The surface our binder covers is mostly helical, and it belongs to an archease domain-containing protein from Planctomycetota. Methionine, leucine and phenylalanine side chains lie there among glutamates and histidines.

Here is the target: MTPNVYRFEFERSVPIEEAEMSLHLALFAVEGLFGEARVRLDASYHVVEPCSAIVVDATTEVGAAVVRVFTSLLLHEFGGDGFSVRRAEPAPPAAVEGKAA

And here is our starting binder, a nanobody: QVQLVESGGGLVQPGGSLRLSCVDSRSISGIYSRNWYRQAPGKERELVAALLGGVRAFYADSVKGRFTISRDNAKNTVYLQMRDLKPEDTAVYYCNLRIFLSSEPNPWGQGTQVTVSS

Computed backbone of the complex, before any changes:
């Protein structure tokens, strides 16, 4: 399975804690589709400070759903000018990522 | 429109506790979170705690383990229990309601002052 990771970077006008709250709403919504246990096992994210970024693992279908719902919430709440999102490259040697929060 | 009223602020010594309350004027339907923000003099407002859908609590790192958000639906009230207070917690605390997927403005309370001083 090919890693699929999305990096959300937030403008100064968007406090990272508010962005993380929207991510938790996305996680909660996806629990309704897949069940709480699946989301706990198959979805993961990291807040990357001081970069004001959130990295979401979308390798699984659950993680991909989280990214889609999260993006929709961010657009509604903060507008397209409040953040950017890109697909991030996997770490080369041992898939080492900044997973610590 | 929903109106929010905070109470419970005051002067407290370091290490002390306070419990803030926020009463909504009516029940809210839909997807929402009930939030506590704070703003210290000369600083930007920051989110302190949120209670998403009445079940999922979220905290700023600076208050995790010390603050607890909870609710009493019969009273349309959300609480912020603050323990082990530090001078850095001195701020005006605001209650806010965020209604997701709505174009209406999110209501804010008037604020309640919390001062932590030896």
């Amino acid at each position: 399975m090919t890693p699929n990771v999305y990096r959300f970077e937030f403008e100064r006008s968007v406090p990272i804690e508010e962005a993380e709250m929207s991510l938790h709403l996305a996680l909660f919504a996806v629990e309704g589709l897949f069940g709480e246990a699946r989301v706990r096992l198959d979805a993961s994210y990291h807040v990357v400070e001081p970069c004001s970024a959130i990295v979401v693992d979308a390798t699984t279908e659950v993680g991909a759903a989280v990214v889609r719902v999260f993006t929709s919430l961010l657009l509604h709440e903060f507008g397209g000018d409040g953040f950017s999102v890109r697909r991030a490259e996997p770490a080369p040697p041992a898939a080492v990522e900044g997973k610590a929060a | 429109q929903v109106q929010l009223v905070e109470s419970g602020g005051g002067l407290v010594q370091p290490g002390g506790s306070l419990r803030l309350s926020c009463v909504d004027s009516r029940s809210i339907s839909g997807i929402y979170s009930r939030n506590w923000y704070r703003q210290a003099p000369g600083k930007e407002r920051e989110l302190v705690a949120a209670l998403l859908g009445g079940v999922r609590a979220f905290y700023a790192d600076s208050v995790k383990g010390r603050f607890t958000i909870s609710r009493d639906n019969a009273k349309n009230t959300v609480y912020l229990q603050m323990r082990d207070l530090k001078p850095e917690d001195t701020a005006v605390y605001y209650c806010n309601l965020r209604i997701f997927l709505s174009s209406e403005p999110n209501p804010w309370g008037q604020g309640t002052q919390v001062t932590v001083s030896s």

Structures and outcomes alike are computer predictions, a model's view of the interface rather than measurements. We number each chain sequentially, without an antibody scheme. Each round makes substitutions in the best binder so far, which we call the working design.

## Round 1

We begin with R56K and F58Y in CDR2 and N106V in CDR3. The starting design has no reliable placement on the target, so we cannot say what these residues touch. If the substitutions go ahead, the working design is predicted to remain the better binder. The variant cannot be placed either, so contacts offer no explanation.

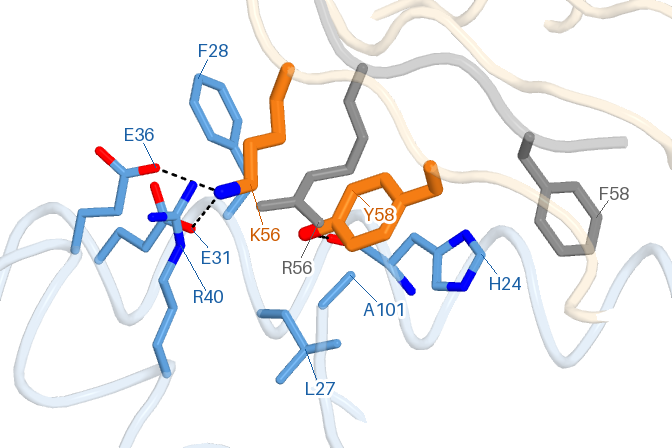
R56K and F58Y, with old side chains gray, new ones orange, and target residues including His24, Leu27, Phe28 and Glu31 blue. The close-ups each come from a single predicted structure, whose polar contacts are dashed; some don't hold up in repeat predictions, and the text doesn't count them.

## Round 2

R98Y replaces a CDR3 arginine whose contacts are likewise unknown. The binder is now predicted to bind far more readily, and we keep the substitution. A definite pose appears, with Tyr98 lying against target Glu18 and Met21 and hydrogen-bonding to Glu77. Tyrosine probably suits this mixed patch by offering a ring to the methionine and a hydroxyl to the acid.

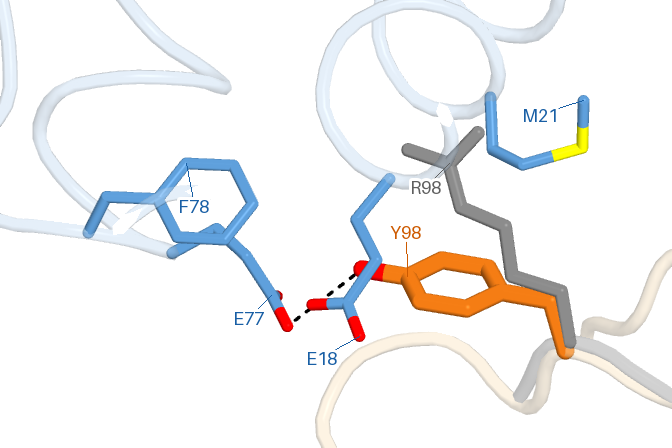
R98Y with target Glu18, Met21, Glu77 and Phe78, the old binder overlaid on the new pose.

## Round 3

A57T changes a CDR2 alanine with no lasting target contact. With it installed, we expect a far inferior binder. The pose becomes uncertain, for reasons the contacts do not reveal.

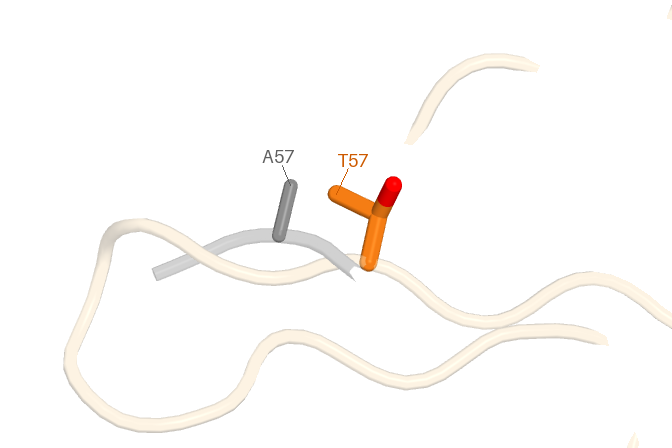
A57T, with no target residue near enough to draw.

## Round 4

Next come S33T in CDR1 and V55T and F58L in CDR2. Ser33 grazes target Met21, Val55 rests on target Phe28, and Phe58 covers target His24 and Leu27. The computed result is much weaker binding, with no settled pose. Poorer nonpolar packing from CDR2 may contribute, though we cannot separate the three.

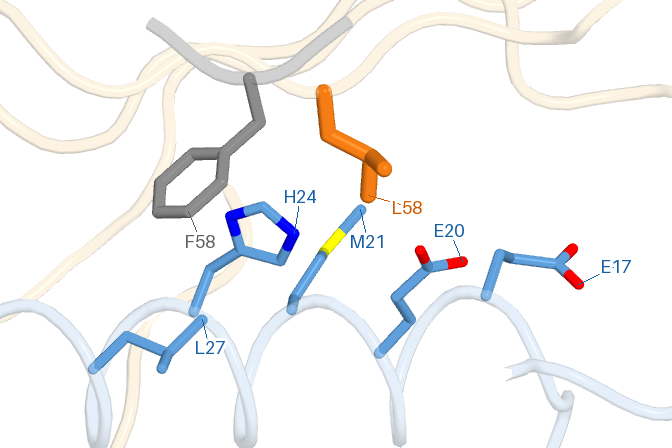
F58L with target Glu17, Glu20, Met21, His24 and Leu27.

## Round 5

F58I, on its own, replaces the ring that covers target His24 and Leu27. Of the two designs, the better predicted binder is the working design, by far. The variant has no dependable pose, suggesting that isoleucine cannot stand in for the ring in this setting.

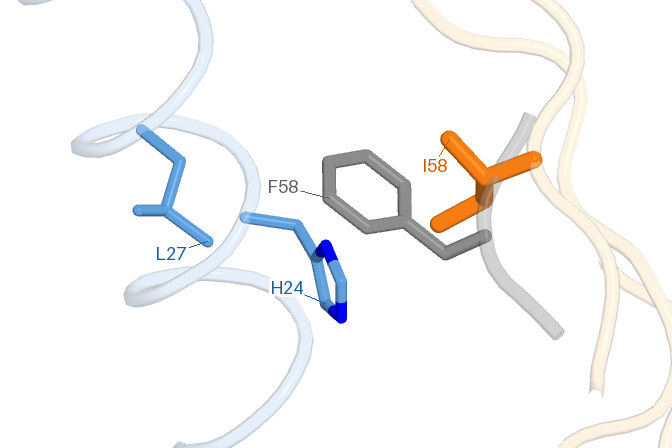
F58I with target His24 and Leu27.

## Round 6

L52Y, R56E and F58R all fall in CDR2. Leu52 touches target Leu25 and Phe28, Arg56 meets target Phe28 and forms a salt bridge with Glu31, and Phe58 sits as before. Compared with the working design, the variant's predicted binding is far worse, and its placement is unclear. One plausible cause is repulsion between the new Glu56 and target Glu31.

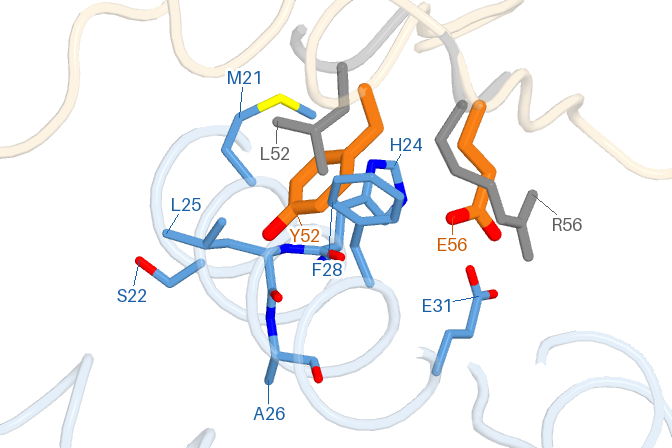
R56E and L52Y overlaid on the earlier pose, near target Leu25, Phe28 and Glu31.

## Round 7

S33R, L52Y and F58Y revisit the residues facing target Met21, Leu25 and His24, respectively. If they go ahead, the working design is expected to stay far in front. No clear pose emerges; three larger side chains may crowd the helix.

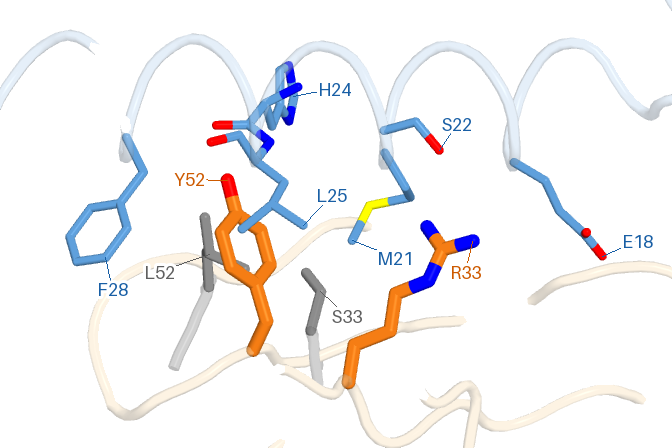
L52Y and S33R near target Glu18, Met21, Leu25 and Phe28.

## Round 8

Now take G53L and A57T in CDR2, with L101F in CDR3. Of the old residues only Leu101 has a steady partner, target His76. So modified, the binder is predicted to bind more readily, and all three carry forward.

Leu53 reaches target Phe28, and Thr57 brushes target Ala101. Phe101 spans target Leu25, His76 and Glu77, with a backbone hydrogen bond to that glutamate. Since A57T fares badly alone, the added nonpolar contact from its companions is the likelier source of the gain.

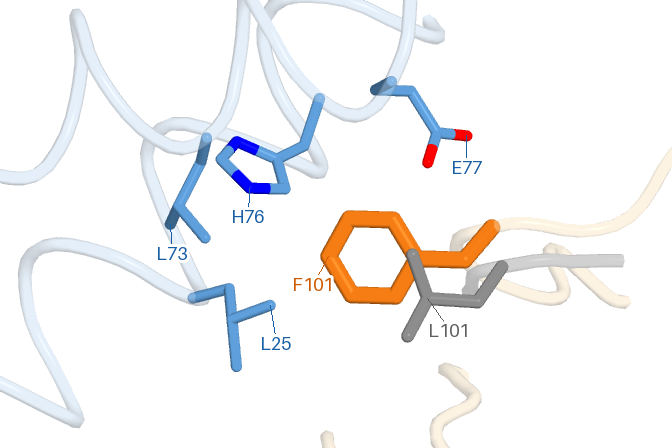
L101F with target Leu25, Leu73, His76 and Glu77.

## Round 9

T57P and Y59K alter CDR2 residues that skim target Ala101, while F100D replaces a CDR3 ring lying on target Met21 and Leu25. With these installed, we expect a much poorer binder. The pose is no longer trustworthy. A charge on that oily patch is probably costly, and proline may also distort the backbone.

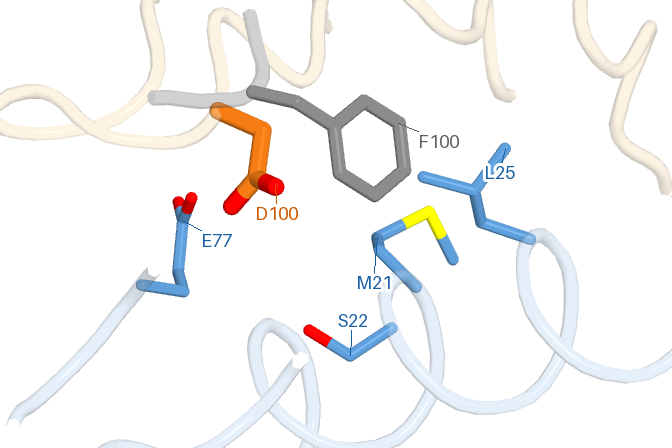
F100D overlaid on the earlier pose, with target Met21, Ser22, Leu25 and Glu77.

## Round 10

S33F, F58I and F101Y involve all three CDRs. Beforehand, Ser33 grazes target Met21, Phe58 covers target His24 and Leu27, and Phe101 spans target Leu25, His76 and Glu77. The computation gives tighter binding, and this becomes the working design.

Phe33 now presses on target Met21, and Ile58 meets target Glu20, Met21 and His24. Tyr101 retains target His76 and the backbone bond to Glu77. In the framework, Tyr37 hydrogen-bonds to target Glu17 and Leu47 leans on it, while Arg45 loses its salt bridge there. Arg56 gains a hydrogen bond to target His24 but packs less against Glu31, and Leu53 leaves target Phe28.

Recall that F58I alone does badly. The interface seems to have resettled, so isoleucine's value probably depends on its neighbors.

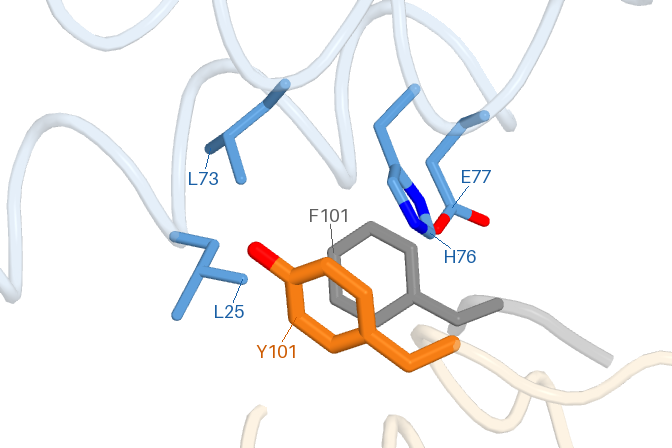
F101Y with target Leu25, Leu73, His76 and Glu77.

## Round 11

F33L, L52Q and I58G change residues that together cover the target helix from Glu20 to Phe28. Between variant and working design, the prediction strongly favors the working design. The variant cannot be placed with confidence, plausibly because smaller or more polar side chains give up nonpolar packing.

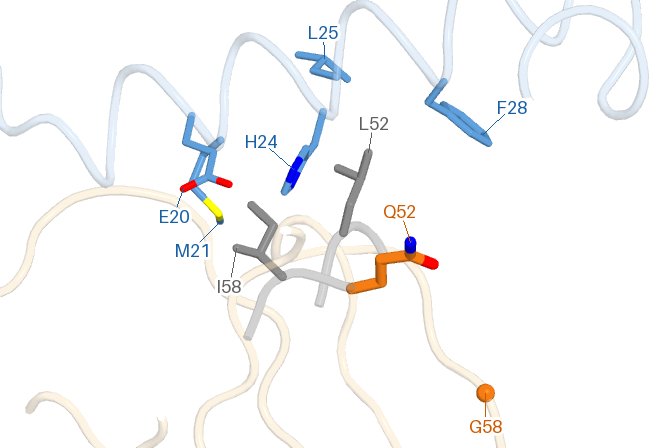
L52Q and I58G with target Glu20, Met21, His24, Leu25 and Phe28.

## Round 12

Here we have A50M in CDR2, with F100Y and Y101L. Ala50 just reaches target Met21, Phe100 covers target Met21, Ser22, Leu25 and Glu77, and Tyr101 rests on target His76. Set against the working design, the variant's modelled binding is far worse.

Met50 packs against target Met21, and Leu101 against target His76 and Glu77. Tyr100 hydrogen-bonds to the backbone of target Leu73 but leaves Met21 and Ser22. The binder's Asn35 and Leu47 also lose that methionine, so disturbed packing around it may outweigh the new contacts.

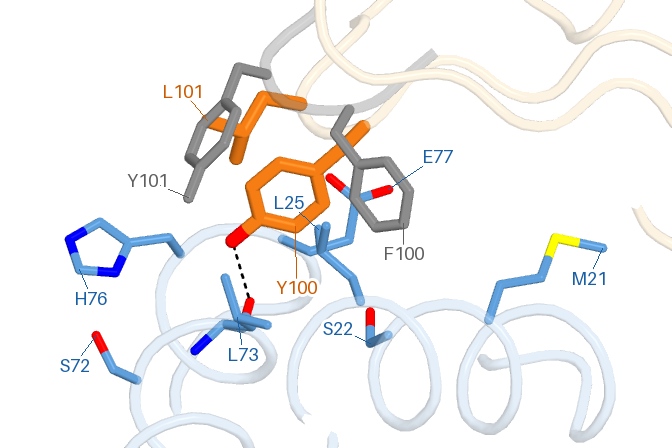
F100Y and Y101L near target Met21, Leu25, Leu73, His76 and Glu77.

## Round 13

F33A, Y98R and Y101F alter two rings on target Met21 and one on target His76. If they go ahead, the working design is predicted to be much the better binder. The variant lacks a convincing pose. Given round 2, the return to Arg98 is a likely contributor.

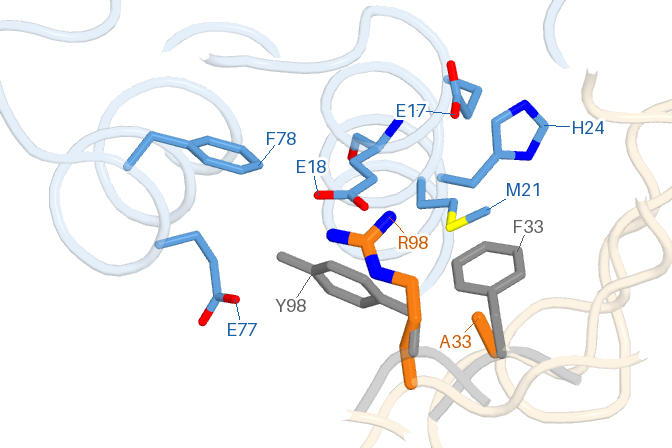
Y98R and F33A overlaid on the earlier pose, near target Glu18, Met21 and Glu77.

## Round 14

N35S shortens a CDR1 residue that lies against target Met21. With this one change, the binder is predicted to bind far less readily. Ser35 hardly reaches the methionine. Tyr37 loses its bond to target Glu17, and Tyr101 takes over from Phe100 against target Glu77. Asparagine's extra reach appears to support the surrounding fit.

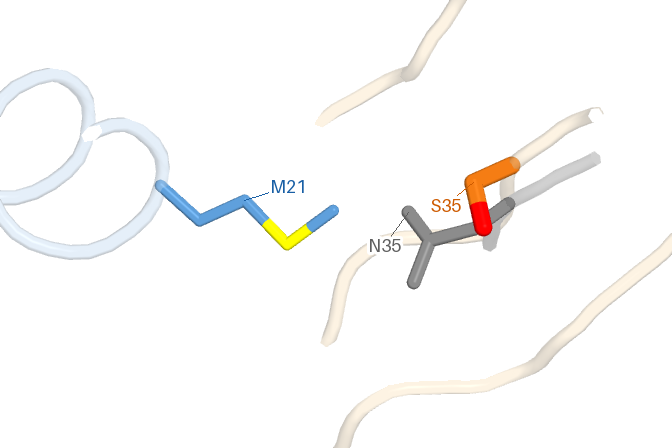
N35S with target Met21.

## Round 15

N35S returns with T57N and Y101N. The old residues meet target Met21, His24 (lightly) and His76, respectively. With all three installed, the expected result is a far inferior binder. Asn101 hydrogen-bonds to target His76, but Ser35 and Asn57 have no steady partners. N35S could be enough to explain the decline.

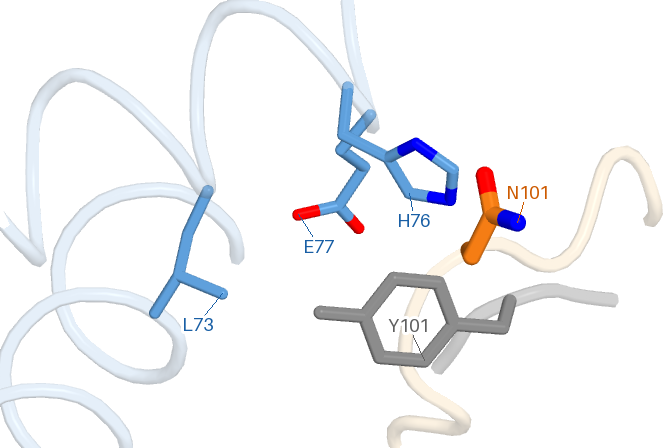
Y101N with target Leu73, His76 and Glu77.

## Round 16

I31L changes a CDR1 residue touching target Leu25. Computed binding is essentially unaltered, so we stay with Ile31. Leu31 makes the same contact, as we might expect of an equally oily isomer. Tyr37 again loses its bond to target Glu17, suggesting that this loss alone does not explain the earlier declines.

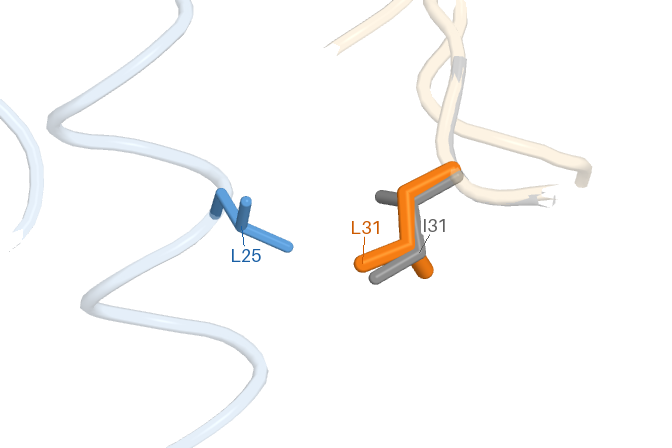
I31L with target Leu25.

## Round 17

F33M, Y98S and Y101F revisit the rings on target Met21 and His76, including the tyrosine whose side chain bonds to target Glu77. Of the two designs, the working design is by far the better predicted binder. Met33 and Ser98 still touch target Met21, and Phe101 spreads over target Leu25, Leu73, His76 and Glu77. Ser98, however, reaches neither target Glu18 nor Glu77, which may be the main cost.

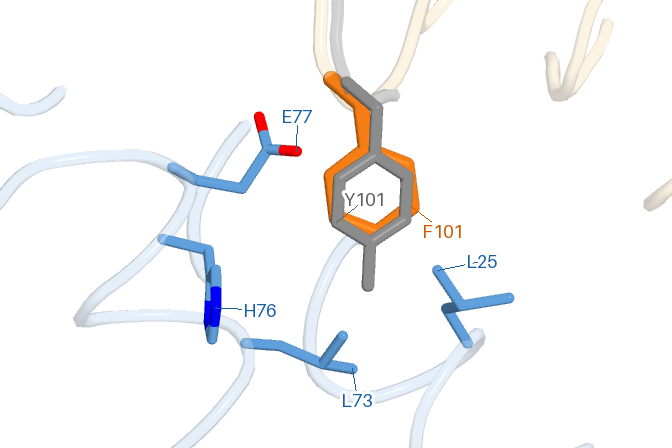
Y101F with target Leu25, Leu73, His76 and Glu77.

## What this target wants

The best design comes from round 10. It carries S33F, G53L, A57T, F58I, R98Y and L101Y, has a confidently modelled interface, and is predicted to bind far better than the start.

Its sequence is: QVQLVESGGGLVQPGGSLRLSCVDSRSISGIYFRNWYRQAPGKERELVAALLLGVRTIYADSVKGRFTISRDNAKNTVYLQMRDLKPEDTAVYYCNLYIFYSSEPNPWGQGTQVTVSS

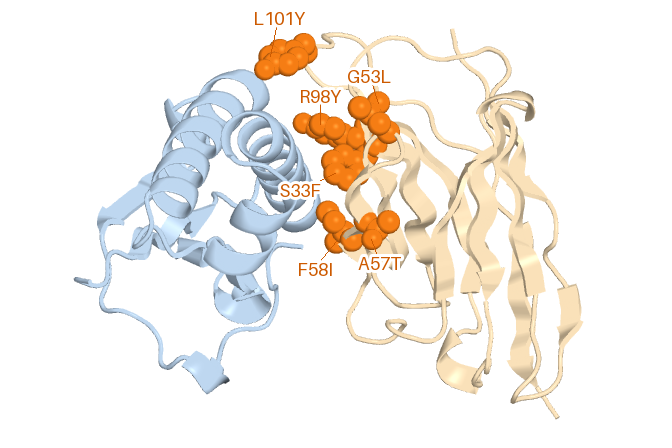
The final complex, with the target pale blue, the binder pale orange, and side chains that differ from the start as orange spheres.

The predictions favor nonpolar cover over target Met21, Leu25 and Phe28. The binder's Phe33, Leu47, Ile58, Tyr98 and Phe100 surround the methionine, helped by Asn35, while its Ile31, Leu52 and Val55 continue along the helix. At the edges they favor polar partners: Tyr98 for target Glu77, and Arg56 for target His24 and Glu31. Binder position 101 carries an aromatic ring against target His76 in both of the leading designs.

Single substitutions give the firmest evidence, favoring tyrosine over arginine at binder position 98 and asparagine over serine at 35, and allowing isoleucine or leucine at 31. Less directly, the predictions argue against acids at binder positions 56 and 100, and against trimming the side chains around target Met21. They also favor judging binder positions 57 and 58 in context, since substitutions there that lose alone both appear in the best design.